Researcher: The target is acyl-coenzyme A thioesterase THEM4 from Nitrospirota.

Target sequence: MPRNDEQVKLEDDSWCFACGKKNECGLKLSFQYSEGKLTSEFTPSKSHQGYKGITHGGIITTILDEAMIQAAIAEGIMPVTAEINVKFKRPLTAGEETIAEAEIVKKGSRLIEAHSRLIRKNDGVVIAEADAKLLISKNPA

Starting minibinder: DARARRFFLEAVDLAYRPFLEGAKSATVTLLRIPLGDDPDAADDPGAPYIARAIVDAEYDDADGPYTVRVLDEDLRIPANQ

The two are predicted to dock like this:
């Protein structure tokens, strides 16, 4: 019987940082963009935990980064994350439904600043939040 | 880049561990520092860089957050062909 917490490999999950293989990470996030805000629902499962019952910090970081990247993509920008700052505020346990939210805070000619947060739906508590500096990649011709 | 991914994941774990062990909050900052003078190289995902991680923690009985660790990894040469 496979172990319930060994399916999520964090070195692979951080690869959403380079963006392109989020399906290979197994998170299967679905994003919606409306009124300048990107949202996605996420409910951690046992496969996302690092310690028994607690979602791994790398999973939380991946969700926050990907949400900010998708907010940029929704505005027509292909970003590369140059800097991300993540603040962990509460543990997240398997089964707790959350919403990830992201928005562009400042939009420059070569650099975008974004913010994201992961919010527990039950009580509105912020689990973690992040700020990022995203570099604007060259557009394809 | 597997080396960069491993480095950043280890840094996240270093930040998350104090948080789980009693810190009020913990912060990890992950940076790509380009190695050349060319400002256009900063937006090239294949360009060589130093990966830096800064881990900060805040405790209820302290004067504020302070830096627990600063880590660097030199990624001048890609790990794979």
């Amino acid at each position: 019987m496979p172990r319930n917490d060994e399916q999520v490999k964090l070195e692979d999950d951080s690869w959403c940082f380079a963006c392109g293989k989020k399906n290979e990470c197994g998170l299967k996030l679905s994003f919606q963009y409306s009124e300048g805000k990107l949202t996605s629902e996420f409910t951690p499962s046992k496969s996302h935990q690092g310690y028994k019952g607690i979602t791994h910090g790398g999973i939380i970081t991946t969700i926050l980064d990907e949400a900010m990247i998708q907010a940029a993509i929704a505005e027509g920008i292909m970003p590369v994350t140059a800097e991300i700052n993540v603040k962990f505020k509460r543990p997240l346990t398997a089964g707790e439904e959350t919403i990830a939210e992201a928005e562009i805070v400042k939009k420059g000619s070569r650099l975008i600043e974004a913010h994201s947060r992961l919010i527990r739906k039950n009580d509105g508590v912020v689990i973690a939040e992040a700020d990022a500096k995203l570099l604007i990649s060259k557009n394809p011709a | 880049d597997a080396r960069a991914r491993r480095f950043f994941l280890e840094a996240v774990d270093l930040a998350y561990r104090p948080f789980l062990e009693g810190a009020k909050s913990a912060t990890v900052t992950l940076l790509r520092i380009p190695l050349g003078d060319d400002p256009d190289a900063a937006d090239d995902p294949g360009a060589p860089y130093i990966a830096r991680a800064i881990v900060d923690a805040e405790y209820d009985d302290a004067d504020g957050p302070y830096t627990v660790r600063v880590l660097d990894e030199d990624l001048r040469i890609p790990a794979n062909q």

Modeller: All structures and binding changes here are computed predictions, not laboratory measurements.

Researcher: What do Ala26→Glu and Val28→Ser do to the binder?

Modeller: They are predicted to weaken binding greatly. The original strand residues make backbone hydrogen bonds to target Phe88 and Val86, respectively, while the variant has no reliable placement. Serine favors strands less than valine and may undermine that pairing, but either mutation could be responsible. The start remains the incumbent, our best design so far.

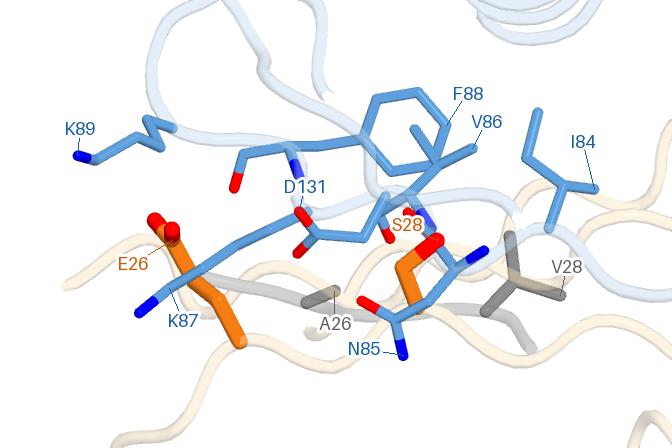
Ala26→Glu and Val28→Ser overlaid on the earlier pose near target Val86 and Phe88, with old side chains gray, new ones orange and target residues blue. These views use one predicted model apiece and draw its polar contacts as dashes; the description keeps to bonds found in a majority of the models.

Researcher: And Phe19→Gln with Arg32→Ile?

Modeller: That variant is a much poorer predicted binder, with no trustworthy pose. Binder Phe19 ordinarily rests against target Phe88, Lys89, Arg90 and Pro91, and binder Arg32 pairs its backbone with target Ala82. Polar glutamine may cover the ring's patch badly, though its effect isn't isolated.

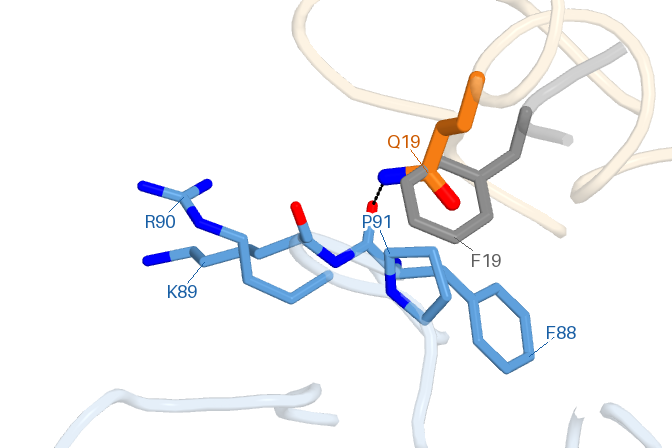
Phe19→Gln beside target Phe88, Lys89, Arg90 and Pro91.

Researcher: What about Phe19→Leu and Glu21→Ala?

Modeller: The pair is predicted to be harmless, without displacing the incumbent. Leucine keeps target Phe88 and Lys89 but loses Arg90 and Pro91, suggesting that a smaller hydrophobic group can suffice. Binder position 21 makes no lasting contact either way.

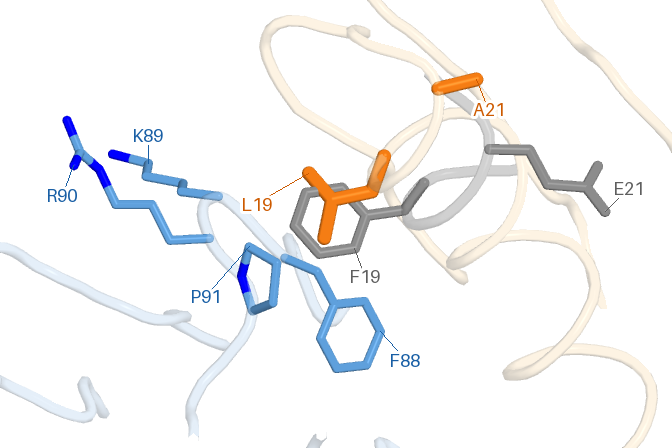
Phe19→Leu and Glu21→Ala with target Phe88 through Pro91.

Researcher: How do Asp1→Ser and Pro48→Trp fare?

Modeller: This variant is predicted to bind more tightly and becomes the incumbent. Neither loop position holds a target contact before or after. Binder Ala15 now meets target Phe88, but the contacts offer no direct explanation.

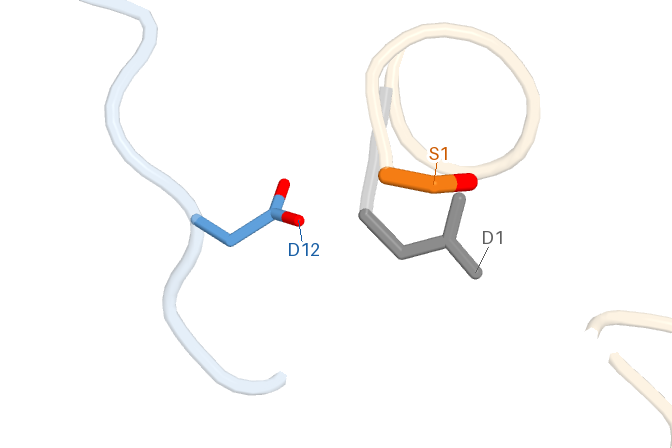
Asp1→Ser with target Asp12.

Researcher: What happens with Tyr16→Thr and Arg17→Ile?

Modeller: They are predicted to be very harmful, leaving the pose uncertain. In the incumbent's first helix, Tyr16 lies against target Ile54, Gly57 and Phe88 and hydrogen-bonds to the Thr55 backbone, whereas binder Arg17 only grazes target Tyr51. Threonine is probably too short to replace tyrosine, although both mutations may contribute.

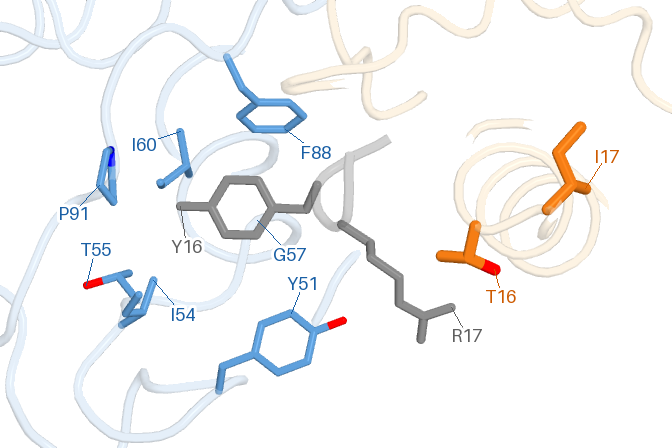
Tyr16→Thr and Arg17→Ile overlaid on the earlier pose near target Tyr51, Thr55 and Phe88.

Researcher: And Val12→Ile with Ala57→Ile?

Modeller: They give a better predicted binder, and both carry forward. On the first helix, Val12 touches target Gly57 and Phe88; isoleucine instead meets Gly57, Gly58 and Thr61. Its extra carbon may fill space over those glycines, which lack side chains. Binder position 57, in the second strand, has no steady target contact, but could help through the fold.

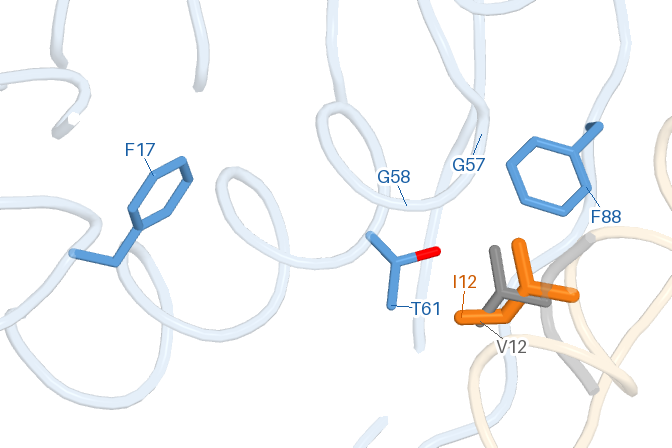
Val12→Ile near target Gly57, Gly58, Thr61 and Phe88.

Researcher: What comes of Tyr16→Trp and Leu30→Ile?

Modeller: The variant is predicted to bind more weakly. Tryptophan adds contacts with target Tyr51 and Ile54 but gives up the hydrogen bond to Thr55. Binder Ile30 retains leucine's pairing and packing with target Ile84. The pose moves and binder Val28 loses its packing, perhaps because the larger ring fits awkwardly.

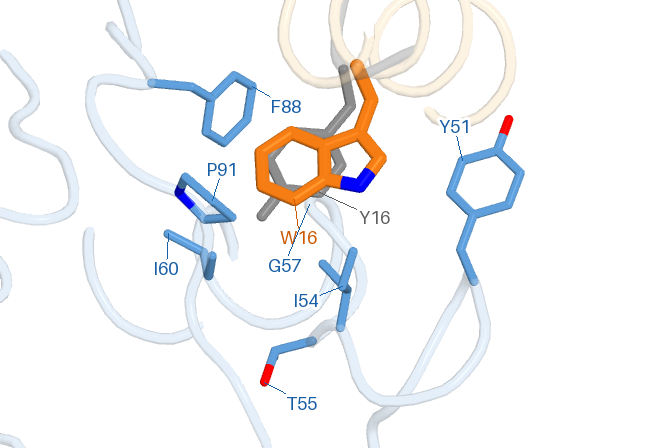
Tyr16→Trp among target Tyr51, Ile54, Thr55 and Phe88.

Researcher: How about Leu30→Asn with Gln81→Tyr?

Modeller: These are predicted to weaken binding sharply. Asparagine preserves the backbone bond to target Ile84 but not the side-chain packing, and binder Val28 and Thr29 lose packing too. The binder's terminal residue 81 stays unengaged, so the likelier cause is a polar group facing a hydrophobic one.

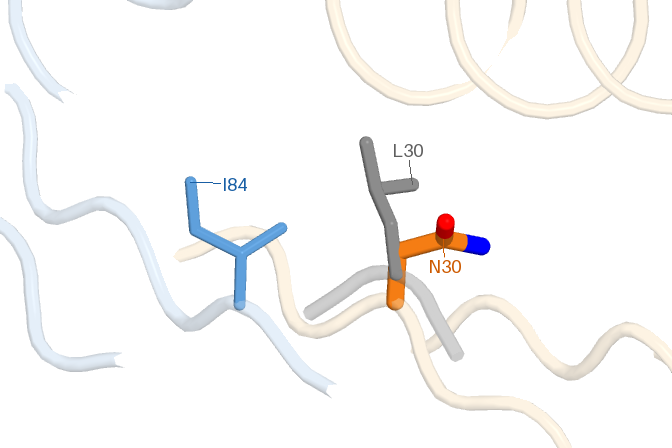
Leu30→Asn beside target Ile84.

Researcher: Suppose the mutations are Arg17→Tyr and Leu20→Tyr?

Modeller: That is a poorer predicted binder. In a shifted pose, position 17 trades its hydrogen bond with target Tyr51 for packing along Phe88 to Arg90 and bonds to the Lys89 and Arg90 backbones. Position 20 lets go of target Tyr51 and Ile54, and binder Tyr16 and Phe19 leave target Phe88. The new contacts apparently don't repay these losses.

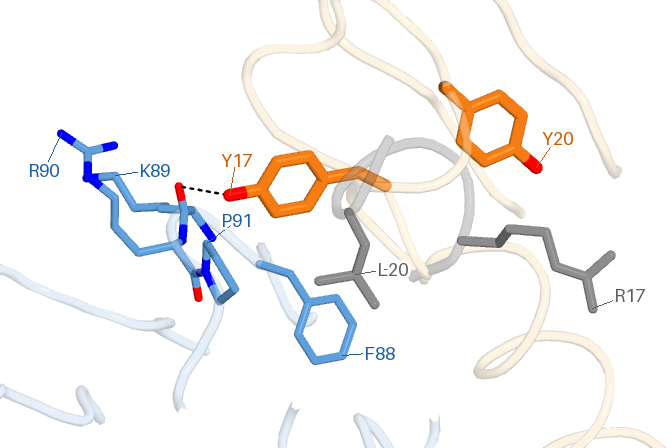
Arg17→Tyr and Leu20→Tyr near target Phe88 through Pro91, with the old binder overlaid on the new pose.

Researcher: And Arg17→Leu with Phe19→Trp?

Modeller: It is predicted to bind far more weakly. Leucine touches target Tyr51 without arginine's hydrogen bond. Tryptophan keeps phenylalanine's partners and adds bonds to the target's Phe88 and Lys89 backbones. The lost bond may matter, but the contacts don't explain so large a drop.

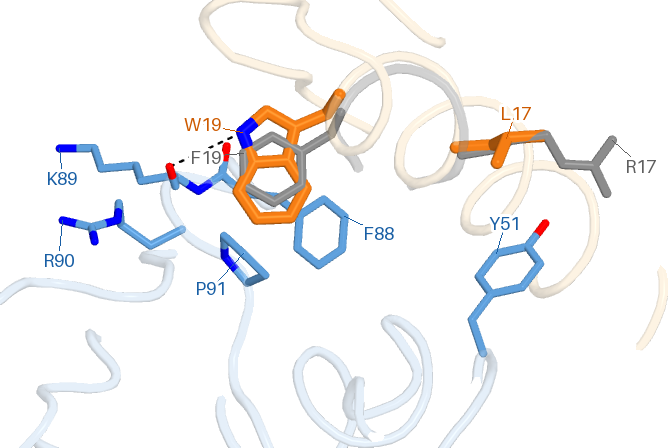
Arg17→Leu and Phe19→Trp with target Tyr51 and Phe88 through Pro91.

Researcher: What do Ser1→Leu and Thr27→Tyr do?

Modeller: They are predicted to be highly harmful, and no dependable pose emerges. Binder Ser1 has no regular partner, while strand residue Thr27 just brushes target Asn85, Val86 and Lys87. A bulky ring might crowd the paired strands.

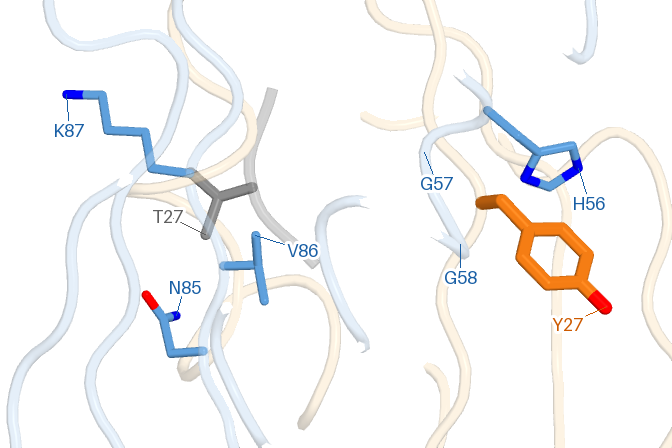
Thr27→Tyr overlaid on the earlier pose near target Asn85, Val86 and Lys87.

Researcher: What about Ala15→Tyr and Arg32→Ser?

Modeller: The result is a far poorer predicted binder. Alanine hardly reaches target Phe88, whereas tyrosine presses against it and Gly57. The pose changes and binder Tyr16 loses target Phe88, suggesting competition for space. Serine keeps the backbone bond to target Ala82, but may still share the blame.

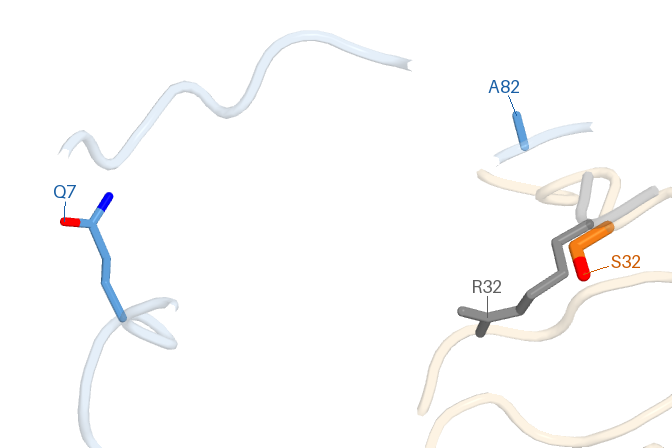
Arg32→Ser with target Gln7 and Ala82.

Researcher: And Leu20→Met with Lys24→Phe?

Modeller: Together they are predicted to weaken binding. Leucine contacts target Tyr51 and Ile54; methionine, in an altered pose, keeps only Ile54. Binder position 24 merely skims target Lys89 either way. Leucine's branched shape may fit this patch better.

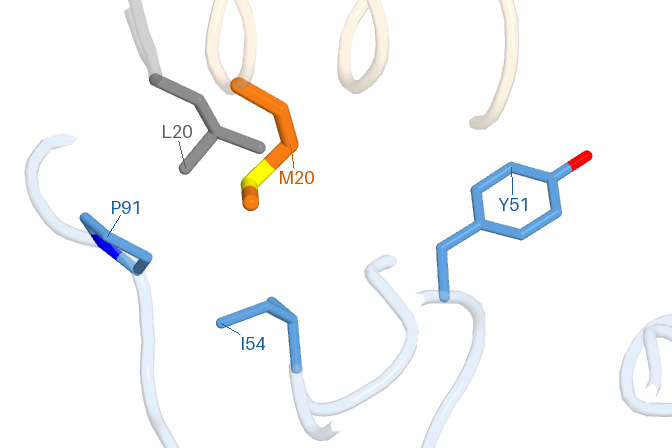
Leu20→Met near target Tyr51, Ile54 and Pro91.

Researcher: How does Phe19→Leu fare alongside Val28→Lys?

Modeller: This variant is predicted to bind much more weakly and cannot be placed reliably. Leu19 is tolerated in the earlier variant, which points to lysine. Binder Val28 nestles against target Val86 and Phe88, a nonpolar setting where burying a charge should be costly.

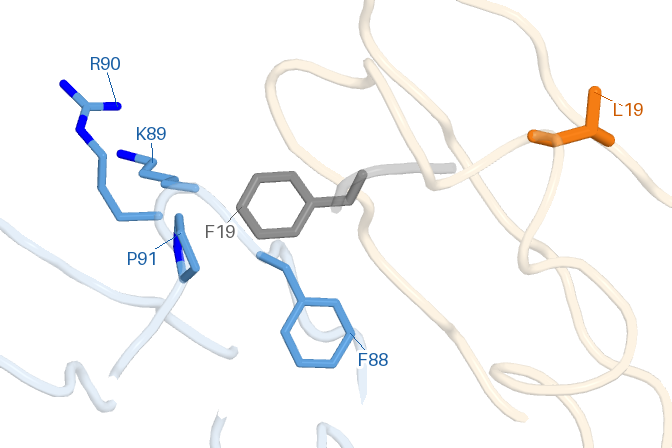
Phe19→Leu overlaid on the earlier pose beside target Phe88 through Pro91.

Researcher: And Phe19→Tyr with Leu30→Ala?

Modeller: The pair is predicted to be severely harmful, with no convincing pose. Alanine probably cannot reproduce leucine's packing against target Ile84, while tyrosine adds a hydroxyl to the ring facing target Phe88 through Pro91. Their effects can't be separated.

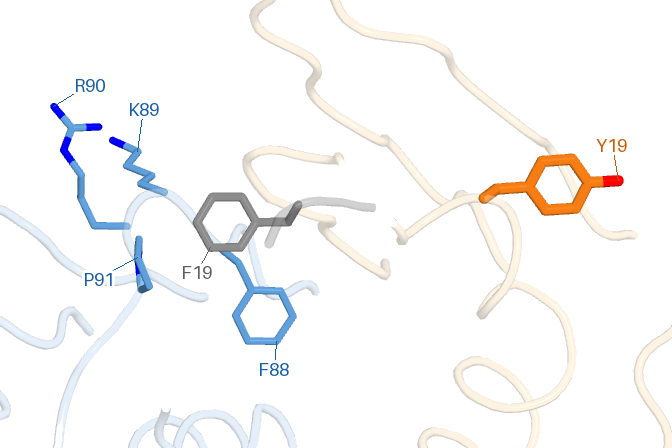
Phe19→Tyr overlaid on the earlier pose beside target Phe88 through Pro91.

Researcher: What happens with Asp43→Val and Trp48→Pro?

Modeller: They are predicted to strengthen binding, and both are kept. Asp43, in the binder's second helix, has no steady partner in the incumbent. With the pose shifted, valine meets target Val80, Leu135 and Ser137, a largely hydrophobic patch that plausibly prefers it to a carboxylate. The restored Pro48 makes no lasting contact, though it could help by shaping its loop.

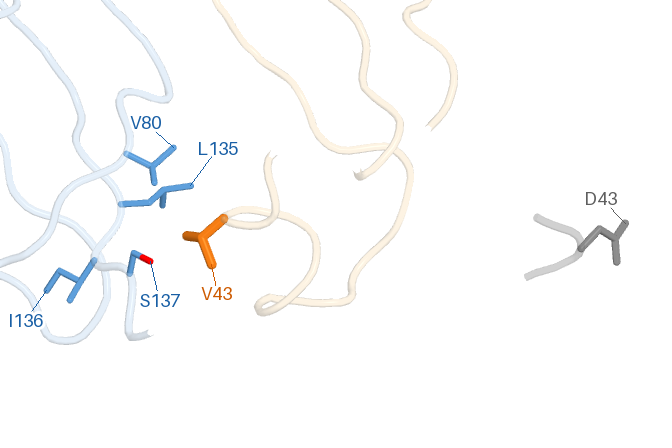
Asp43→Val near target Val80, Leu135 and Ser137, with the old binder overlaid on the new pose.

Researcher: Which design is best overall?

Modeller: That variant, a far better predicted binder than the start. It carries Asp1→Ser, Val12→Ile, Asp43→Val and Ala57→Ile.

Final sequence: SARARRFFLEAIDLAYRPFLEGAKSATVTLLRIPLGDDPDAAVDPGAPYIARAIVDIEYDDADGPYTVRVLDEDLRIPANQ

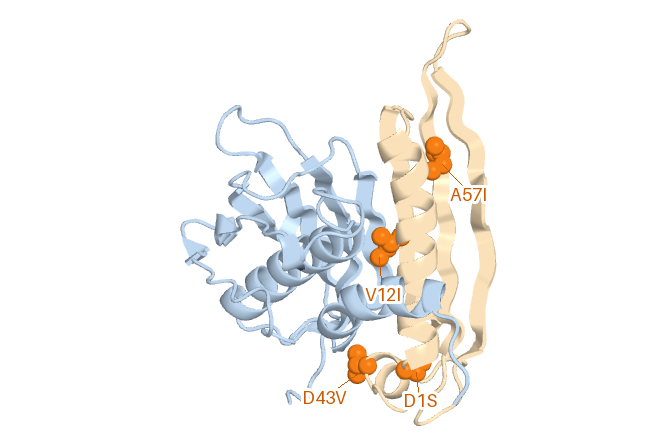
The final complex, with the target pale blue, the binder pale orange and side chains that differ from the start as orange spheres.

Researcher: So what does this target want from a binder?

Modeller: The predictions favor a strand whose positions 26, 28, 30 and 32 pair with the backbones of target Phe88, Val86, Ile84 and Ala82, with hydrophobic valine at 28 and leucine at 30. On the binder's first helix, they favor Ile12 over the target's glycines, Tyr16 bonded to target Thr55, phenylalanine or leucine at 19 against target Phe88, and Leu20 against target Ile54. A small hydrophobic residue at 43 appears to suit the patch around target Leu135.

They disfavor polar residues at binder positions 28 and 30, bulky rings at 15 and 27, and replacing Tyr16, Arg17, Leu20 or Arg32. Because the mutations come in pairs, these individual preferences remain inferences. Extra contacts alone don't ensure tighter predicted binding, especially when they displace the packing around target Phe88.